The target is a DUF86 domain-containing protein from an uncultured Selenomonas species, and the sequence used here may represent only one domain of it. The binder was a nanobody (VHH) of 124 residues, directed at a mostly helical surface that includes a short loop.

Target sequence: MIISERDAHILQKMTQHCDEIYETLQYFGATKEEFLGNSICHGAACMEFQLVGEGIKLLSRNILGNGPEVPWNRIQEMGDFIGTQYYNADFEKIWDRIHEDIPVLREYCANLLKENNYEIIRVSPIPRK

Starting nanobody: QVKLEESGGGLVQAGGSLRLSCAASERLSSAGSMAWFRQAPGAEREFVAVIYLGVPFTYYADSVKGRFTISRDNAKVTVYLQMNNLKREDTAVYFCAVLRAGKNFLKPEDYDYWGQGTQVTVSS

Co-folded model of the target and the binder:
Amino acid sequence: MIISERDAHILQKMTQHCDEIYETLQYFGATKEEFLGNSICHGAACMEFQLVGEGIKLLSRNILGNGPEVPWNRIQEMGDFIGTQYYNADFEKIWDRIHEDIPVLREYCANLLKENNYEIIRVSPIPRK
Amino acid sequence: QVKLEESGGGLVQAGGSLRLSCAASERLSSAGSMAWFRQAPGAEREFVAVIYLGVPFTYYADSVKGRFTISRDNAKVTVYLQMNNLKREDTAVYFCAVLRAGKNFLKPEDYDYWGQGTQVTVSS
């Protein structure tokens, strides 16, 4: 499908935020144990997740309809929960969304950008010690 | 139907290195992942490492972390497992597998396609 420049910019930001989640996890050693037990790790990853969810709200509705395989509602609802009720967050469920749902959304966004000749903006890896 | 072909197994002395390759018969969805599992005689298949195809994510079993590195070819649907500082307990048949998007990478029952396996034997 053809997309507007506005929607392309939103999709680019969403793919960047998706990638930042995994760079955060890899910076801290990429384990579920580290994510659950380290508030710096899950705080940083959840902020990026929330920003992906905000992107969903801004996209033209026909983009969502063109990707029915993407769990749009599940991702957006988790993003909203993070943004409004973080104190009560269930990090096990957030971990599941990160590993099961975010890759599906990221693939759709990247494919739509490529189809419309827009760049995929890559994040730089964070060096680990 | 995707076919997976492992190569690079063999006999190596403890402390040595091997590089395993897994070639897929066709390009895979960027939302999917490729993983290595291993199975020693009389044991269940054990997770070794996974690489996501469309996001910058890798994950390793604790038993291999720091010694093994999973990677992929930028231009091809080939995944590699660099195994350094090999130990006798690394002796197993190593299997390459493909996971559908949205599935749990730790669970072997969630994987859609499996290779035939390649034997790695670590001596003395």

Residues are numbered sequentially along each chain, without an antibody numbering scheme. None of these nanobodies was made or assayed, and all structures and effects on binding are predictions.

The starting design met the target mainly through CDR2. Its Val55, Pro56 and Phe57 gathered around the target's Tyr22, Thr58 hydrogen-bonded to the target's Gln26, and Tyr59 lay against the loop. In CDR1, Ser30 made hydrogen bonds to the target's Glu107. Each trial mutated the parent, meaning the best design up to that point, and was compared with it.

Trial 1 was N104R, at a CDR3 asparagine that had no stable contact with the target in the starting design. The mutation was expected to reduce affinity sharply, and the parent was retained. The variant could not be placed on the target with confidence. Arginine might seem a good partner for the target's nearby Glu100, but it is much longer than asparagine and may not have fitted. The parent's contacts did not explain the loss.

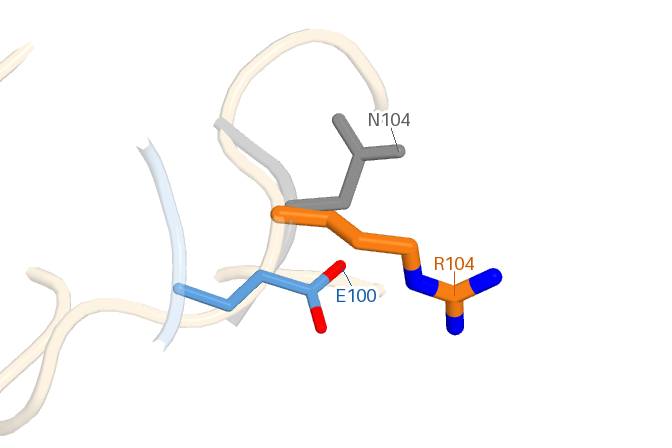
N104R laid onto the parent's pose near the target's Glu100, with the old side chain in gray, the new one in orange and target residues in blue. These views use one predicted model apiece and draw its polar contacts as dashes; the text goes by what most predictions agree on, which may be fewer bonds.

In trial 2, Y59N replaced the CDR2 tyrosine that rested on Ala30 and Thr31 of the target's loop. This was expected to enhance affinity, and the variant became the parent. Asn59 formed a hydrogen bond to the backbone of the target's Ala30. Elsewhere, the binder's Lys65 gained a hydrogen bond to the backbone of Gly29 in the same loop, while its Ala31 and Tyr52 gained packing against the target's Pro103 and Tyr22, respectively. A small amide probably suited the loop's exposed backbone better than a bulky ring and let the rest of the nanobody settle closer.

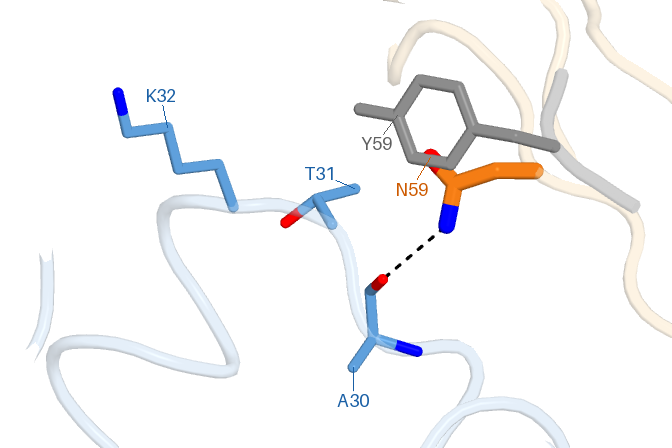
Y59N beside the target's Ala30, Thr31 and Lys32.

Trial 3, V55A, shortened a CDR2 side chain that sat against the target's Tyr22 and Arg106. A large drop in affinity was predicted, so Val55 stayed. No reliable pose emerged for the variant. Valine's two methyl groups can cover part of a tyrosine ring and the hydrocarbon stem of an arginine, and alanine was probably too short to do the same.

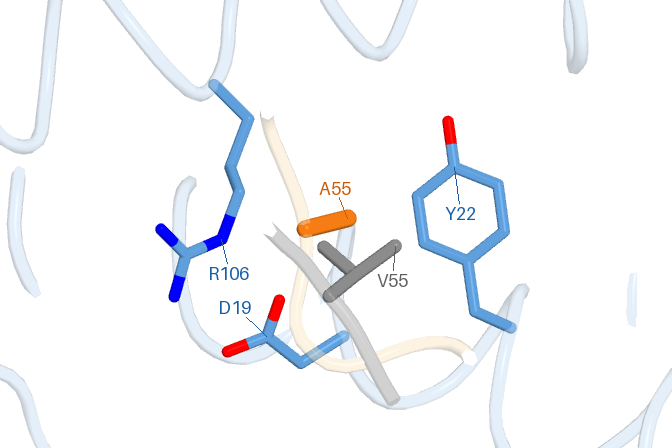
V55A with the target's Asp19, Tyr22 and Arg106.

G102K, in trial 4, put a lysine in place of a CDR3 glycine that only grazed the target's Glu100 and Val104. It was expected to reduce affinity greatly and was dropped. The model gave no dependable arrangement of the two proteins. Although lysine could in principle pair with Glu100, there may have been no room for a side chain, or CDR3 may have needed a backbone shape that glycine adopts most easily.

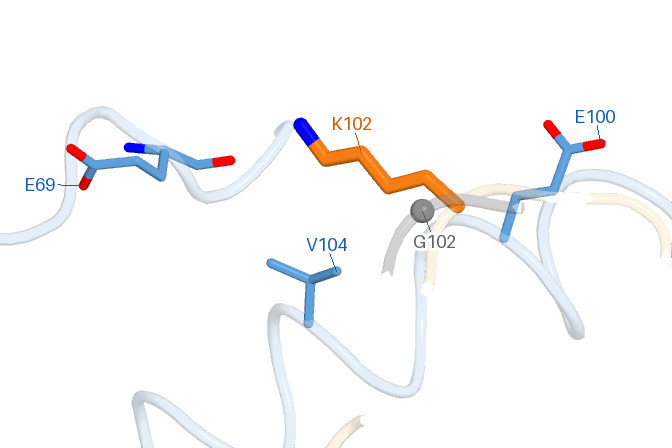
G102K laid onto the parent's pose, with the target's Glu69, Glu100 and Val104.

Trial 5 tested L53W at a CDR2 leucine that made no lasting contact with the target. Affinity was expected to rise, and Trp53 joined Asn59 in the parent. The tryptophan had no lasting target contact either, and the only gain was that the binder's Lys65 now also packed against the target's Gly29. The larger ring may have supported the shape of CDR2, but the contacts offered no clear explanation.

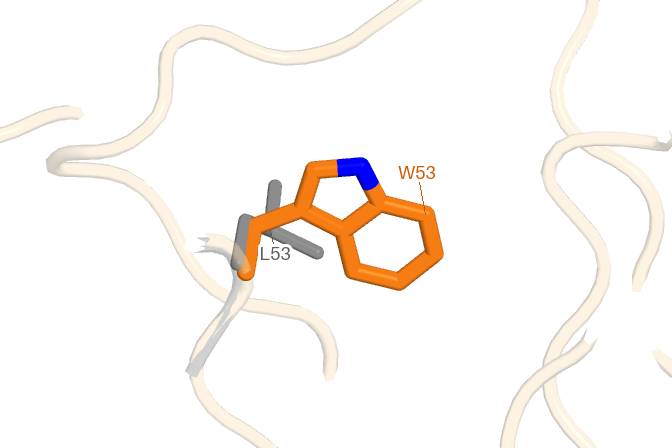
L53W, with no target residue close enough to be drawn.

Trial 6 made M34V in CDR1, where the methionine likewise had no regular partner on the target. The prediction was for reduced affinity, and the parent stood. Val34 also stayed off the interface, so contacts could not account for the difference. This methionine commonly points into the core of a nanobody, and a shorter, branched residue may have left the binding loops less well supported.

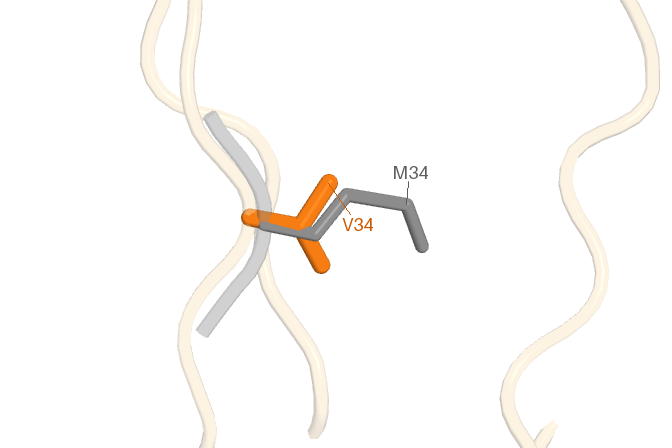
M34V, with no target residue near enough to appear.

In trial 7, the mutation was T58W. The parent's threonine in CDR2 held the target's Gln26 through both backbone and side-chain hydrogen bonds. Tryptophan was expected to lower affinity and was not carried forward. Trp58 nevertheless kept the hydrogen bonding and added packing against Gln26. The binder's Ser30, Pro56 and Phe57 also gained packing, on the target's Glu107, Asp19 and Ala30 respectively, and the binder's Asp62 moved away from the like-charged Glu33 of the target.

Against these gains, the binder's Ala31 lost its backbone hydrogen bond to Glu107, and its Tyr52 no longer packed on Tyr22. The large ring appeared to shift the nanobody on the site, giving up contacts that may have mattered more than those it added.

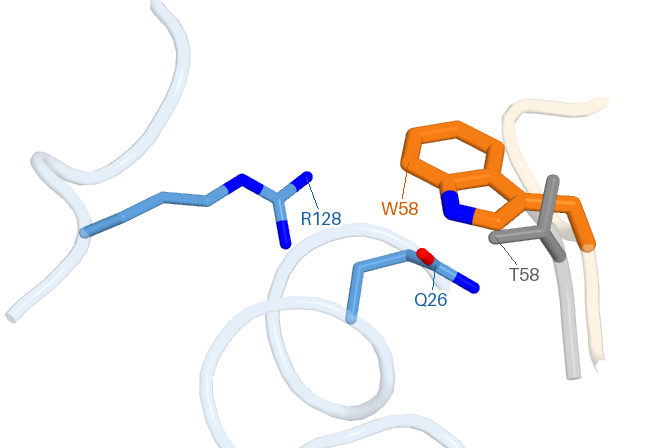
T58W with the target's Gln26 and Arg128.

Trial 8 combined two mutations, Y52G+L106I. In CDR2, Tyr52 had lain against the target's Tyr22 and His99 and hydrogen-bonded to the histidine, while Leu106 in CDR3 had rested on the target's Lys32. Together they were expected to reduce affinity severely, and neither was kept. The variant had no well-defined binding pose. Glycine removed both the ring and the hydroxyl, which was a plausible cause, but the trial could not separate this from the altered branching at position 106.

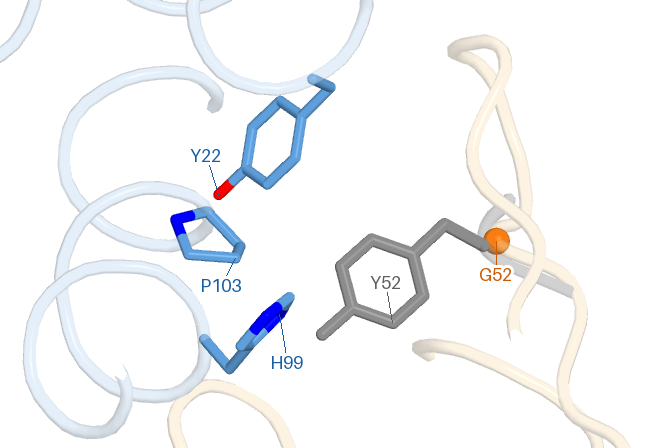
Y52G laid onto the parent's pose, with the target's Tyr22, His99 and Pro103.

S30T+P56E followed in trial 9. The binder's Ser30 had bonded to the target's Glu107 through its backbone and side chain, and Pro56 had only brushed the target's Glu23 and Gln26. The pair was predicted to weaken binding considerably, leaving the parent unchanged. The position of the variant on the target was uncertain. Threonine's extra methyl could have disturbed the hydrogen bonds, while glutamate both removed a proline's restraint on CDR2 and brought a negative charge near Glu23. Either mutation, or both, could have been responsible.

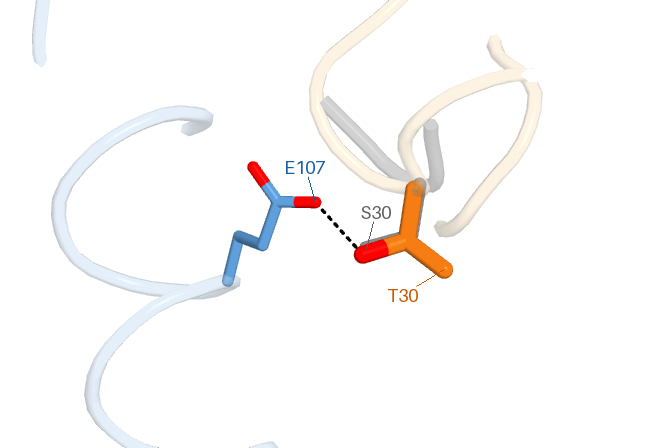
S30T beside the target's Glu107.

Trial 10, F57Y, added a hydroxyl to the CDR2 ring that nestled among the target's Tyr22, Leu25 and His99. It was expected to reduce affinity, so phenylalanine remained. Tyr57 packed against the same three residues and gained no hydrogen bond. The likely cost was that of taking a polar group out of water and placing it in a largely nonpolar spot without a partner.

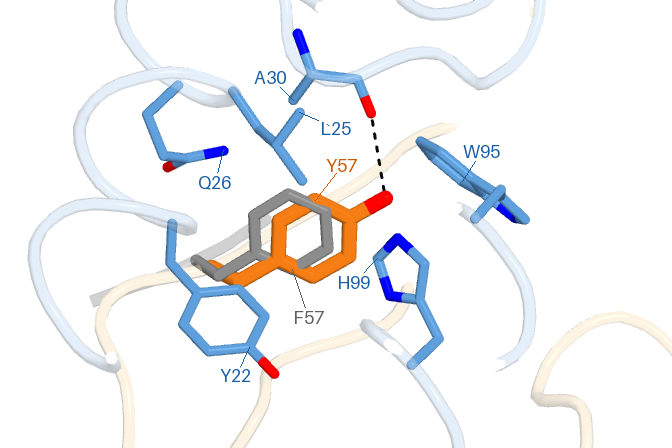
F57Y among the target's Tyr22, Leu25, Gln26, Ala30, Trp95 and His99.

Trial 11 changed the CDR3 leucine lying against the target's Lys32, with the single mutation L106F. Predicted affinity fell steeply, and the mutation was discarded. No convincing complex was obtained. Both side chains are hydrophobic, so shape was the more likely problem: a broad, rigid ring may not have fitted where leucine lay, near the target's Lys32 and Trp95.

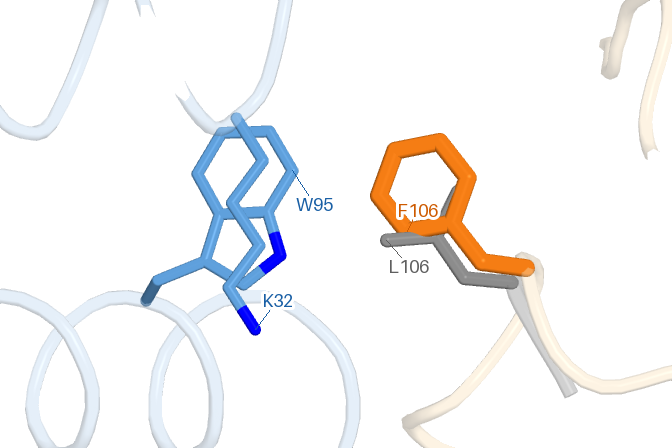
L106F laid onto the parent's pose, with the target's Lys32 and Trp95.

In trial 12, A31Y enlarged a CDR1 alanine that packed against the target's Pro103 and Glu107 and made a backbone hydrogen bond to the latter. A much lower affinity was expected, and Ala31 was retained. The variant did not settle into a trustworthy pose. With the binder's backbone so near the target helix, a tyrosine probably could not be accommodated without pushing CDR1 away from Glu107.

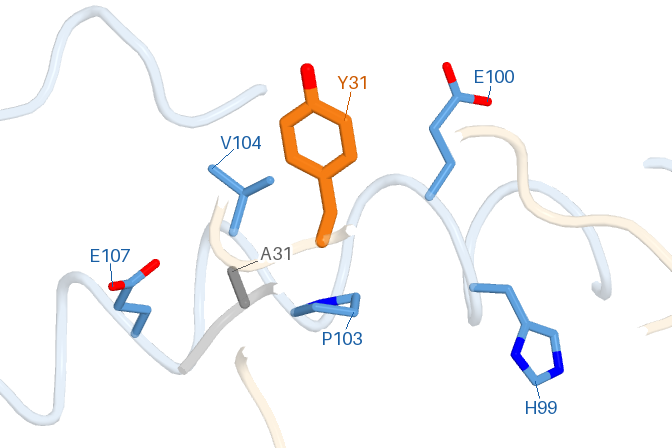
A31Y with the target's His99, Glu100, Pro103, Val104 and Glu107.

Trial 13 was Y52P, replacing the CDR2 tyrosine that touched the target's Tyr22 and both packed on and hydrogen-bonded to His99. This was expected to reduce affinity by a wide margin, and the parent was kept. Its binding mode could not be modelled reliably. Proline may have distorted the backbone, but it also shared with the glycine of trial 8 the lack of an aromatic ring and a hydroxyl. Both results were consistent with a need for the tyrosine's contacts.

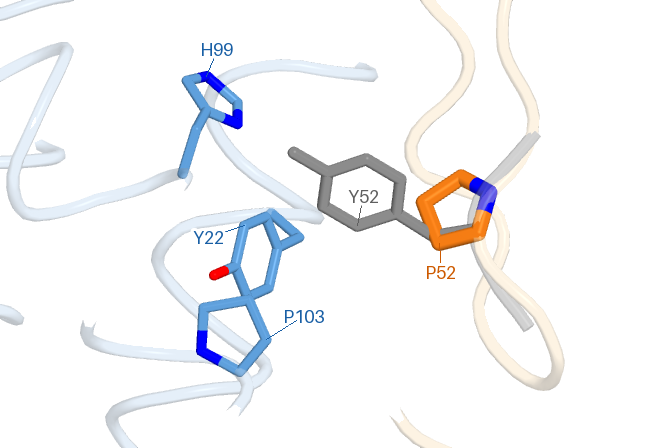
Y52P laid onto the parent's pose, with the target's Tyr22, His99 and Pro103.

F57M+F105V, in trial 14, exchanged two of the binder's phenylalanines. Phe57 had packed against the target's Tyr22, Leu25 and His99, and Phe105 in CDR3 against its Trp95 and His99. The combination was expected to cause a large loss of affinity and was set aside. No secure placement on the target was found. Flexible methionine and small valine probably could not replace the flat surfaces that the two rings presented around His99, although the share of each mutation was unknown.

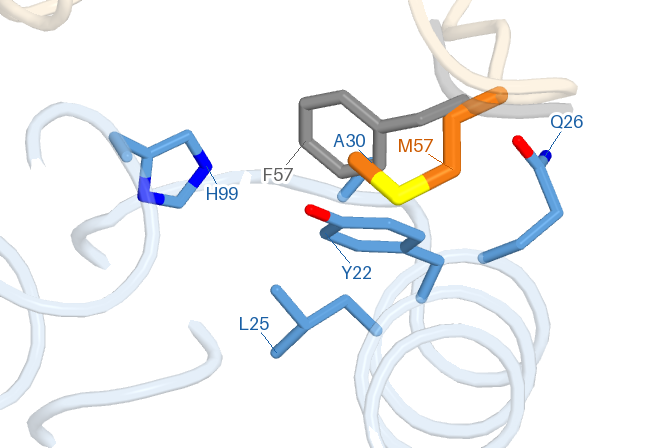
F57M with the target's Tyr22, Leu25, Gln26, Ala30 and His99.

Trial 15 tested N104I in CDR3, where the parent's asparagine now lightly touched the target's Asp96 and Glu100. Isoleucine was expected to reduce affinity markedly, so Asn104 stayed. Again the pose was unresolved. A branched hydrocarbon is a poor neighbor for two carboxylates, yet positively charged arginine had also fared badly here. The two results suggested that asparagine's compact, polar shape mattered, or perhaps its influence on the conformation of CDR3.

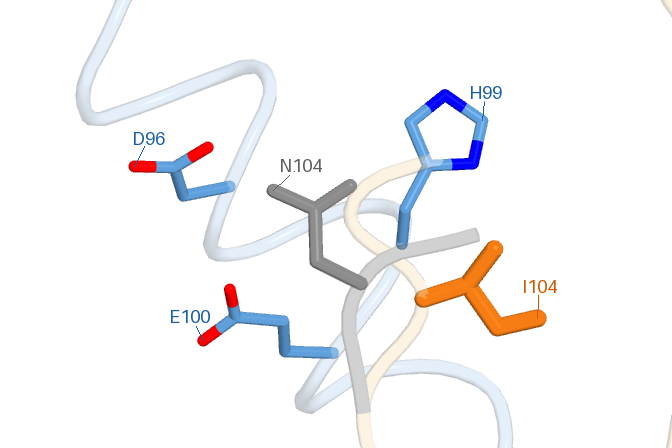
N104I laid onto the parent's pose, with the target's Asp96, His99 and Glu100.

Trial 16 paired G32S+V55I. The binder's Gly32 in CDR1 had no persistent target contact, whereas Val55 lay against the target's Tyr22 and Arg106. The pair was expected to enhance affinity, and both mutations were kept. Ser32 remained off the interface, and Ile55 packed against the same two residues as valine. Its extra carbon may have filled that space better, in keeping with the loss predicted for alanine, while serine may have steadied CDR1. Neither was tried alone, so the gain belonged to the pair.

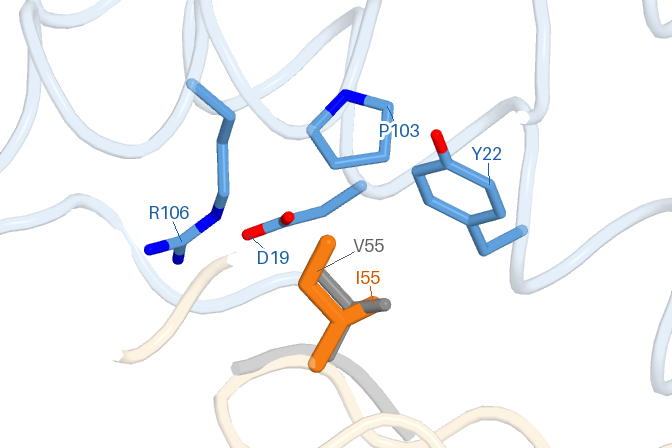
V55I with the target's Asp19, Tyr22, Pro103 and Arg106.

That variant, G32S+L53W+V55I+Y59N relative to the start, was the best overall. It was expected to have much higher affinity than the starting nanobody, although its interface was modelled with only moderate confidence.

Final nanobody: QVKLEESGGGLVQAGGSLRLSCAASERLSSASSMAWFRQAPGAEREFVAVIYWGIPFTNYADSVKGRFTISRDNAKVTVYLQMNNLKREDTAVYFCAVLRAGKNFLKPEDYDYWGQGTQVTVSS

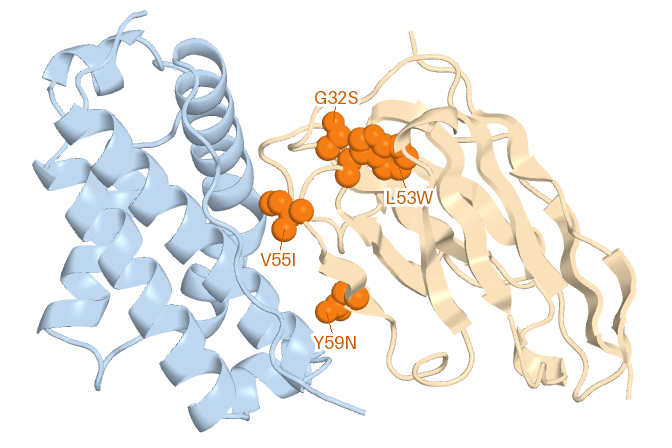
The whole final complex, with the target in pale blue, the binder in pale orange and the side chains that differ from the start as orange spheres.

For this target, the predictions favored an aromatic and hydrophobic center on the binder. Tyr52 and Phe57 met the target's Tyr22 and His99, with the tyrosine supplying a hydrogen bond to His99 and Phe57, better left without a hydroxyl, also reaching Leu25. Position 55 suited a branched aliphatic residue against the target's Tyr22 and Arg106. In CDR3, Phe105 lay on the target's Trp95 and His99, and Leu106 on its Lys32 and Trp95.

Around that center, the predictions favored small polar side chains and close backbone approaches. The binder's Ser29, Ser30 and Ala31 hydrogen-bonded to the target's Glu107, Thr58 to Gln26, and Asn104 to Asp96, while Asn59 and the framework residue Lys65 held the backbone of the target's loop. The binder's Asp62 remained near the target's Glu33, a possible repulsion that no trial addressed directly. The changes to avoid, by these predictions, were shrinking position 55, removing the central aromatic rings, replacing Asn104 with arginine or isoleucine, swapping Met34 for valine, and putting bulkier side chains at binder positions 31, 58, 59, 102 or 106.